# Substitutions in a nanobody against a bacterial protein-tyrosine-phosphatase

The target is a bacterial protein-tyrosine-phosphatase: MPYKLLFVCLGNICRSPSAENIMNHLIDQASLNNTILCDSAGTAGYHIGAAPDRRMSAAAENKLGFKLIGQARQFQIRDFQEFDLILAMDRNNYDDILAVDRSGQYHSKVRLMCDFCSTHTLKEVPDPYYGGVEGFNQVIDLLMDACEGLLKHITQK

The starting nanobody, numbered sequentially along its chain, is: QVQLVETGGGLVQPGGSLRLSCTASGFTSNQYRSNWVRQAPGKGLEWLSGIRFVTDRAYYADSVKGRFTISRDNAKNTLYLQMNSLQPDDTAVYFCARYARSGGSPYALYWGQGTQVTVSS

Modelled complex:
């Protein structure tokens, strides 16, 4: 039975698809494709169906050698049952996810993405949507660190 | 070597129905997402519906929710789009697309050639 991860940000076009694509890259390099599966979603429905933001994808290609792929979707209550761990990019995403779980029975599945960083001290993945190129690069570096830490967490436990 | 081929397009009257098919070949992994996308004349691409492999659930754009139904037959390697209550503004080229790995490559988005749907009286 594979371990299932869900990455969640606001619009599902910058941060969460980047996390999903980076994690898939790491899973593939580790030959864990049948052991760990991941997906992404947004807390809002602003961009349903959209590919990852072109600027974000360009930063990923430049820094990591691959384009980002995805189709934006909204986070749904059934995601709590479908996924083993849900990773919020920032505190607002975290709070919005928990608000969907009225009973509170699934809140232990929800973690902040930066909880898994080893070399960065930021507590949240900043939203790069309205920033310049440096914001996209920062997000890529932060998510590489966090995804590496996440992979260690899953495979060591 | 991988291929996606759409069929089932054609001319239909307003209020009518069509079922599109997309047959896949050459893919080596069963871990993929399947999607329908359309392009109306002079417009950009519009994502309509998809199935995510992790959840095995269908998702829809608001513009088609309730009228279109995505489904698949794994034995035939075929994805379907049932389109009901069609209107003239549904006129477009309809593409299937797959987010998958092929032959050890990184995950990529693959497209079919498209099938024309025309809704006109």
């Amino acid at each position: 039975m594979p371990y299932k991860l869900l990455f969640v940000c606001l619009g599902n076009i910058c941060r969460s698809p980047s996390a999903e694509n980076i994690m898939n890259h790491l899973i593939d390099q580790a030959s864990l494709n049948n052991t760990i599966l991941c997906d992404s979603a947004g807390t809002a429905g602003y961009h349903i169906g959209a590919a990852p933001d072109r600027r974000m994808s360009a930063a990923a290609e430049n820094k990591l050698g691959f384009k980002l792929i995805g189709q934006a979707r909204q986070f749904q209550i059934r995601d709590f049952q479908e996924f083993d761990l849900i990773l919020a990019m920032d505190r607002n995403n975290y709070d919005d996810i928990l608000a969907v779980d009225r009973s509170g029975q699934y809140h232990s599945k929800v973690r902040l993405m930066c909880d898994f960083c080893s070399t960065h001290t930021l507590k949240e993945v900043p939203d790069p949507y309205y920033g310049g190129v440096e914001g996209f690069n920062q997000v890529i570096d932060l998510l590489m660190d966090a995804c590496e830490g996440l992979l260690k967490h899953i495979t060591q436990k | 070597q991988v291929q996606l081929v759409e069929t089932g397009g054609g001319l239909v009257q307003p209020g009518g129905s069509l079922r599109l098919s997309c047959t896949a070949s050459g893919f080596t992994s069963n871990q993929y997402r399947s999607n329908w996308v359309r392009q109306a004349p002079g417009k950009g691409l519009e994502w309509l519906s998809g199935i995510r492999f992790v959840t095995d659930r269908a998702y829809y754009a608001d513009s088609v929710k309730g009228r279109f139904t995505i489904s698949r037959d794994n034995a035939k390697n075929t994805l379907y789009l049932q389109m009901n209550s069609l209107q003239p503004d549904d006129t477009a080229v309809y593409f299937c697309a797959r987010y998958a790995r092929s032959g050890g490559s990184p995950y990529a988005l693959y497209w079919g050639q498209g099938t024309q749907v025309t809704v006109s009286s």

All structures and binding outcomes here are computed predictions, and none has been tested by experiment.

## N35->Y/Y99->I

Following N35->Y/Y99->I, the complex shows impaired predicted binding. In the starting design, our baseline, binder N35 in CDR1 rests against target Q71, and Y99 in CDR3 against target I69. The variant has no reliable pose, so its contacts are unknown. Added bulk at 35 or the lost ring at 99 could disturb the fit to this target loop, but the two effects cannot be separated.

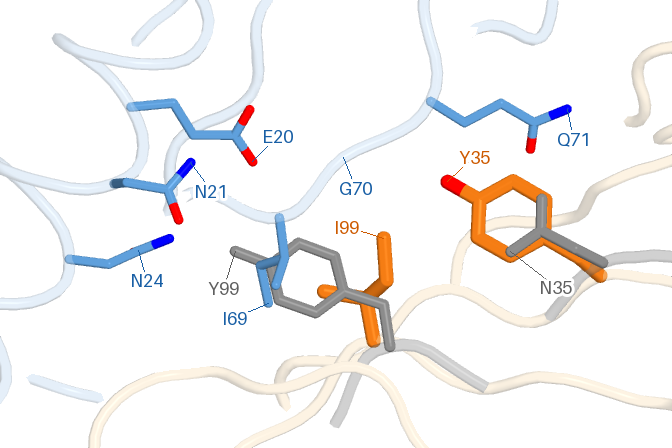
N35->Y and Y99->I are shown with old side chains in gray, new ones in orange, and target residues, including I69 and Q71, in blue. The close-ups each come from a single predicted structure, whose polar contacts are dashed; the text goes by what most predictions agree on, which may be fewer bonds.

## V54->M/A108->M

Introduced into the binder, V54->M/A108->M severely compromises predicted affinity. Binder V54 in CDR2 nestles among target K4, L37 and F83, while A108 in CDR3 only grazes target I69. The variant cannot be placed with confidence. Methionine may be too long for the space around V54, although either substitution could be responsible.

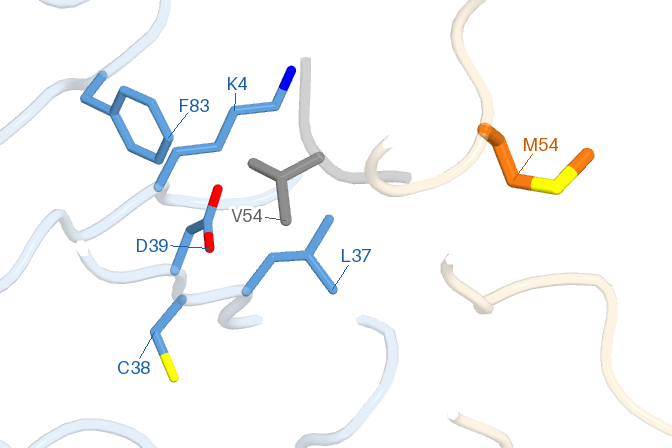
V54->M is laid onto the baseline pose beside target K4, L37 and F83.

## V54->L

The modelled grip of the V54->L variant on the target loosens sharply. Valine's fit against target K4, L37 and F83 gives way to an uncertain pose. Leucine is also hydrophobic, but it has one more carbon and branches farther from the backbone, which suggests that this site selects for size and shape.

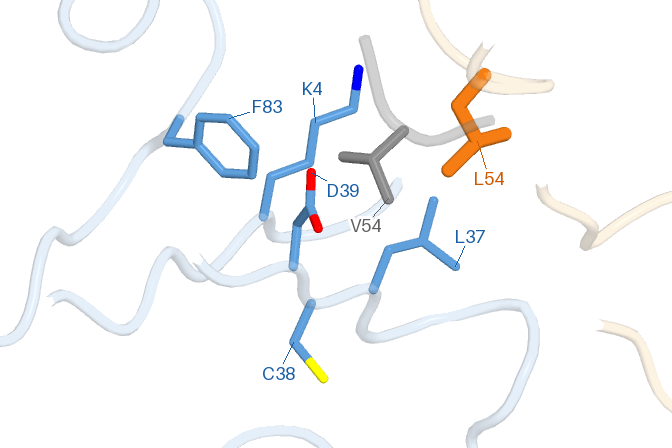
V54->L is superimposed on the baseline pose near target K4, L37 and F83.

## L109->I

Note that L109->I is expected to strengthen the complex. In CDR3, leucine only brushes target I69, whereas isoleucine packs against it. Moving the branch closer to the backbone plausibly fits the two hydrophobic side chains together better. Elsewhere, binder Y107 gains a hydrogen bond to target N24, and framework residue W47 loses its contact with target Q71. I109 joins the baseline.

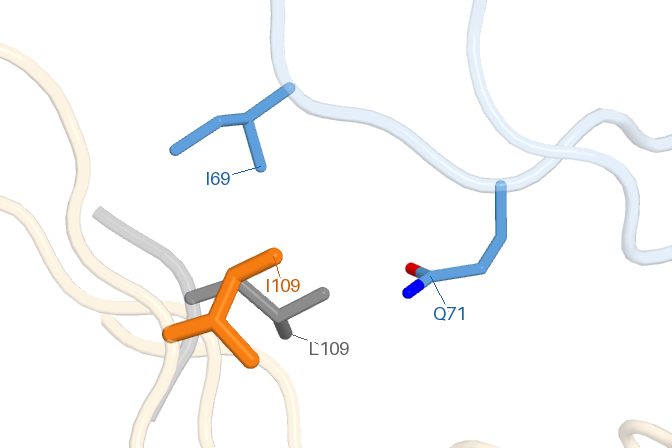
L109->I is shown with target I69 and Q71.

## R52->A

With R52->A, predicted affinity falls steeply. Binder R52 in CDR2 forms a salt bridge with target D39 and hydrogen bonds to the backbone of target S40 and Q71. It also lies against target R73, despite their like charges. Alanine can supply neither the charge nor the side-chain hydrogen bonds, which probably explains why no dependable pose emerges.

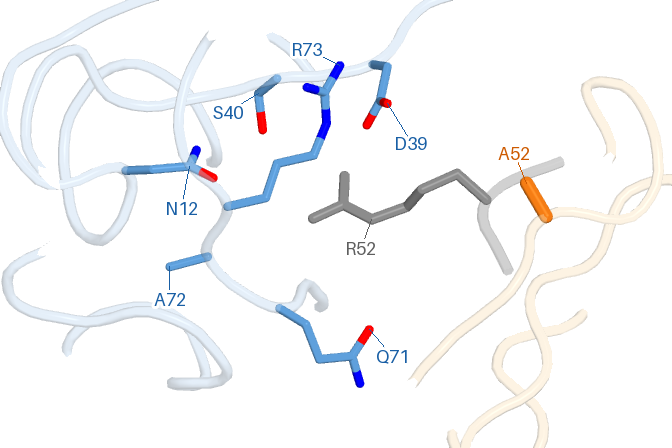
R52->A is laid onto the baseline pose with target D39, S40, Q71 and R73.

## R57->E

For R57->E, computed affinity shows a large decline from the baseline. Binder R57 in CDR2 lies against target R78 and E82, forming a salt bridge with the latter. Glutamate might seem a good partner for target R78, but it also puts a negative charge near target E82. The variant's pose is unresolved, and loss of the salt bridge is a likely cause.

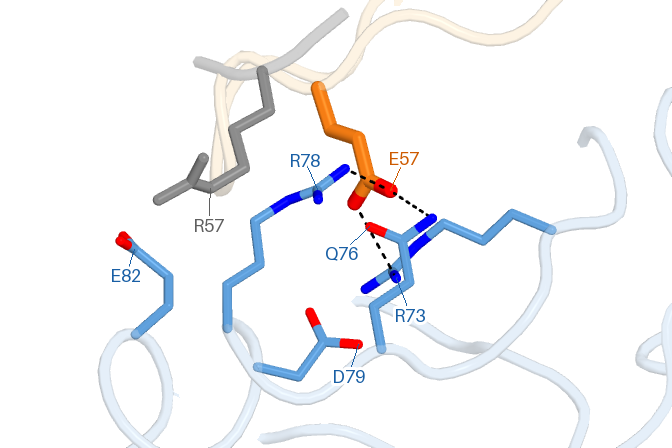
R57->E is shown with target R78, D79 and E82.

## V54->Q

Following V54->Q, predicted binding is greatly impaired. In the current baseline, binder V54 contacts target K4, L37, D39 and F83, and its backbone hydrogen-bonds to target K4. Glutamine yields no trustworthy placement. It is polar where leucine is hydrophobic, yet both fare badly, pointing to their extra length as a shared problem.

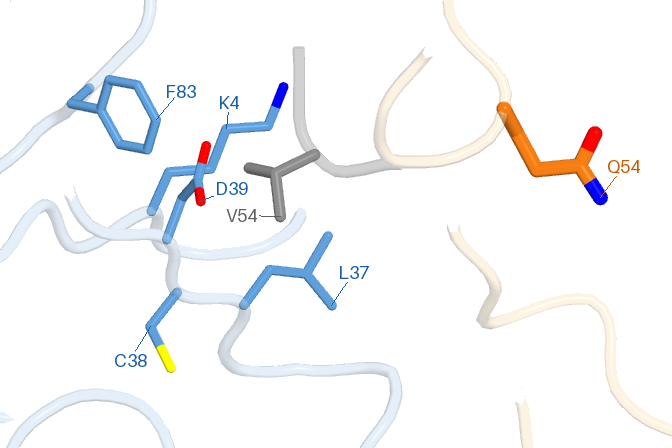
V54->Q is overlaid on the baseline pose among target K4, L37, D39 and F83.

## G104->A

Introduced into the binder, G104->A gives a predicted affinity that is roughly conserved. This CDR3 glycine makes only glancing contact with target D28, and alanine has no lasting contact at all. A methyl group seems to matter little at this edge of the interface. The baseline keeps glycine.

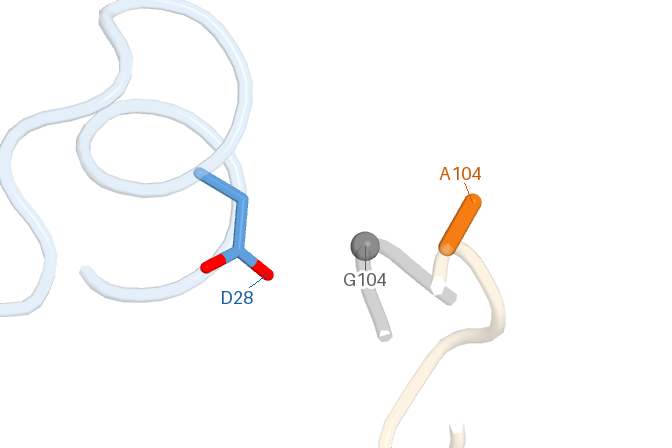
G104->A is shown with target D28.

## R57->Y

The predicted grip of the R57->Y variant loosens greatly. Tyrosine is large enough that it might replace arginine's packing against target R78 and E82, but it cannot form the salt bridge. No convincing pose results, so bulk alone appears insufficient here.

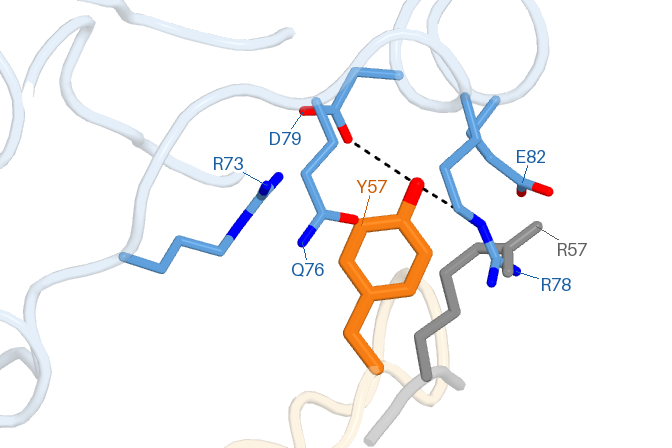
R57->Y appears alongside target R73, R78 and E82.

## R57->T

R57->T is expected to weaken the complex substantially. Short, neutral threonine removes the like-charge pairing with target R78, but also gives up the salt bridge to target E82, and the binding geometry becomes uncertain. Acidic, aromatic and small polar replacements all do poorly, suggesting that arginine's reach and charge outweigh any repulsion.

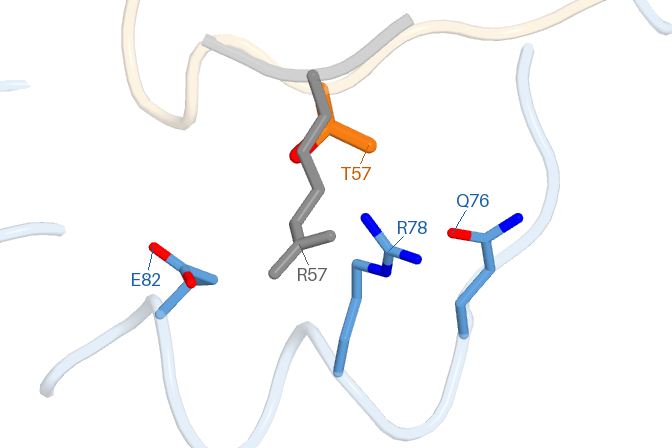
R57->T is shown with target Q76, R78 and E82.

## N35->Q

With N35->Q, computed affinity falls. Binder N35 scarcely reaches target Q71 in this baseline, while the longer glutamine packs against it and forms a hydrogen bond. Binder Y59 also gains a hydrogen bond to target R73. However, binder R52 loses its bond to the backbone of target S40, and Y107 loses contact with target I69. The local gain may come at the expense of the wider fit, and N35 stays.

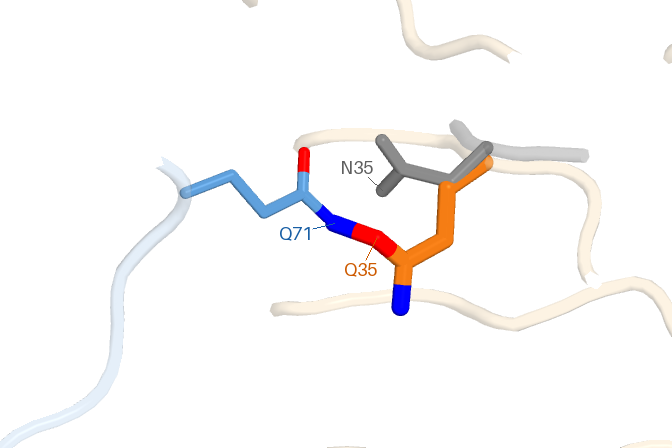
N35->Q is shown beside target Q71.

## A100->D

For A100->D, predicted affinity shows a large improvement over the baseline. Neither alanine nor aspartate at this CDR3 position keeps a steady contact with the target, so direct contacts do not explain the result.

The gains appear elsewhere in the loop: binder R101 hydrogen-bonds to the backbone of target N24, P106 meets target N21, and Y107 hydrogen-bonds to target E20. Aspartate may favor a CDR3 shape that presents these residues to the target helix. D100 is carried forward with I109.

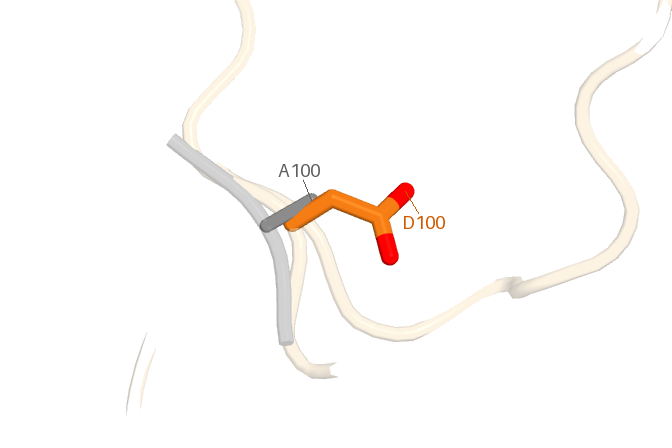
A100->D is shown with no target residue close enough to be drawn.

## R52->Q/P106->M

Following R52->Q/P106->M, modelled binding is severely impaired. Glutamine cannot reproduce the salt bridge from binder R52 to target D39. Methionine replaces a CDR3 proline that sits against target N21 and F66 and may stiffen the loop. The variant has no well-defined pose. The result agrees with R52->A, but it cannot be assigned to either substitution alone.

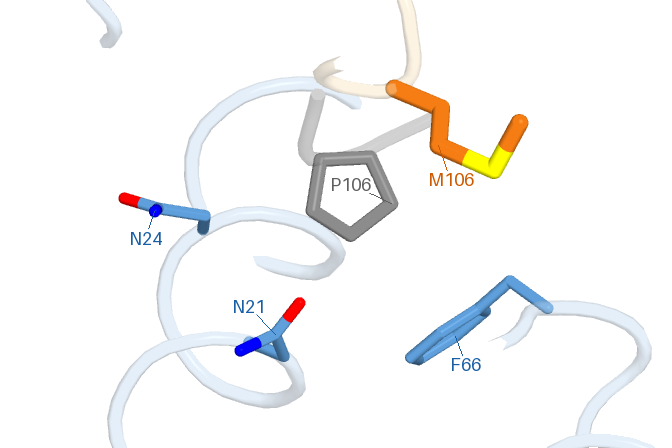
P106->M is laid onto the baseline pose near target N21, N24 and F66.

## Y59->S

Introduced into the binder, Y59->S heavily compromises expected affinity. Binder Y59 in CDR2 lies against target R73, and an aromatic ring offers a broad surface well suited to arginine's flat, charged end. Serine lacks that surface, which may be why the variant cannot be positioned reliably.

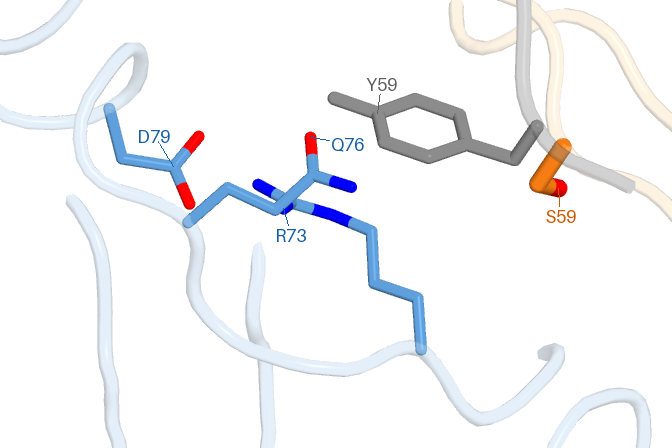
Y59->S is shown with target R73, Q76 and D79.

## R57->N/P106->G

The computed grip of the R57->N/P106->G variant loosens markedly. Asparagine removes the charge that pairs with target E82, and glycine removes the ring that meets target N21 and F66. No credible pose remains. Since single substitutions at binder position 57 already cost a great deal, this pair tells us little about P106 itself.

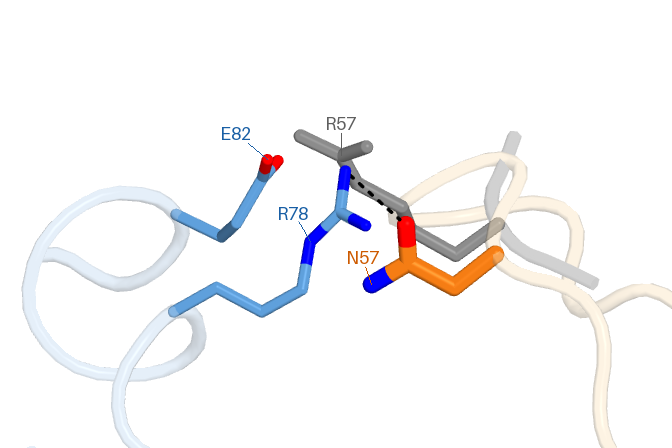
R57->N is shown with target R78 and E82.

## Q31->V/G104->R

Q31->V/G104->R is expected to strengthen the complex. Binder Q31 in CDR1 hydrogen-bonds to target N34 and the backbone of target N33, while G104 skims target H25. Neither new side chain holds a persistent target contact.

Binder Y32, however, gains hydrogen bonds to target E20, N24 and the backbone of target C38. Meanwhile, binder R52 loses its bond to the backbone of target S40, Y99 its packing against target Q71, and P106 its packing against target N21. A rearrangement that engages Y32 may outweigh these losses, though neither substitution can be credited alone. Both enter the baseline.

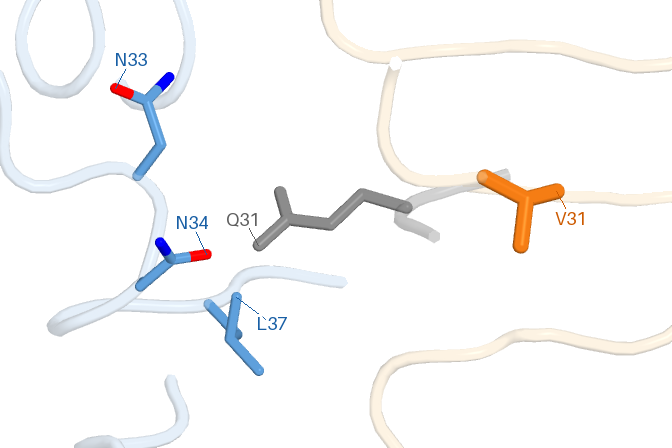
Q31->V is shown with target N33, N34 and L37.

## V54->Y

With V54->Y, predicted affinity drops sharply. Tyrosine brings a large ring to the place where valine fits among target K4, L37, D39 and F83, and no secure pose is found. Crowding is the likely reason, consistent with the other larger replacements here.

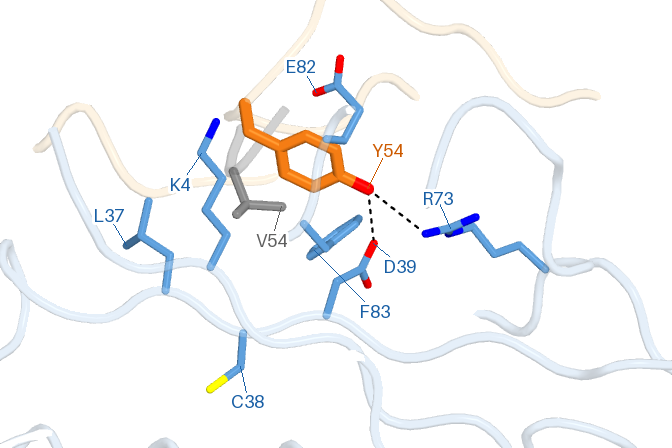
V54->Y is overlaid on the baseline pose with target K4, L37, D39 and F83.

## The resulting design: Q31->V/A100->D/G104->R/L109->I

The best design overall has a confidently modelled interface and is predicted to bind far better than the start: QVQLVETGGGLVQPGGSLRLSCTASGFTSNVYRSNWVRQAPGKGLEWLSGIRFVTDRAYYADSVKGRFTISRDNAKNTLYLQMNSLQPDDTAVYFCARYDRSGRSPYAIYWGQGTQVTVSS

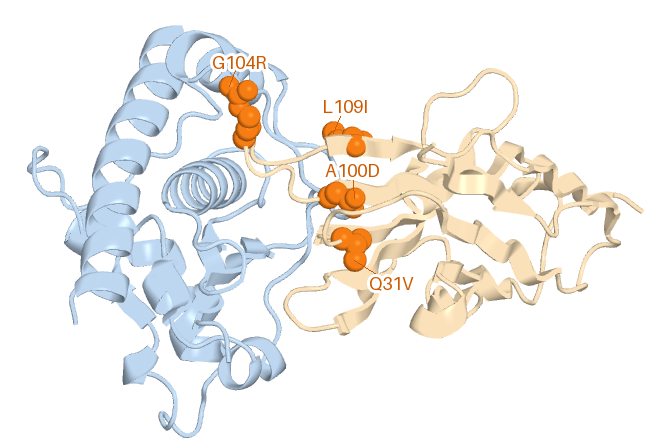
The whole final complex shows the target in pale blue, the binder in pale orange, and the side chains that differ from the start as orange spheres.

## What this target wants from a binder

In CDR2, the predictions favor long, positive side chains at 52 and 57, where arginines pair with target D39 and E82. They also favor a compact valine at 54 against target K4, L37 and F83, and an aromatic ring at 59 against target R73.

In CDR1, the favored design uses Y32 for hydrogen bonds and R33 for salt bridges to target E20 and D39. In CDR3, R101, P106 and Y107 engage the target helix around N24, while Y99 and Y107 cover target I69. Isoleucine is preferred to leucine at binder position 109. Binder D100 and the V31/R104 pair appear to help indirectly, through the contacts of their neighbors.

The predictions argue against enlarging binder residues 54 or 35, removing the positive charge at 52 or 57, and stripping the ring from 59. They also favor judging a substitution across the whole interface, because a new hydrogen bond in one place can come with greater losses elsewhere.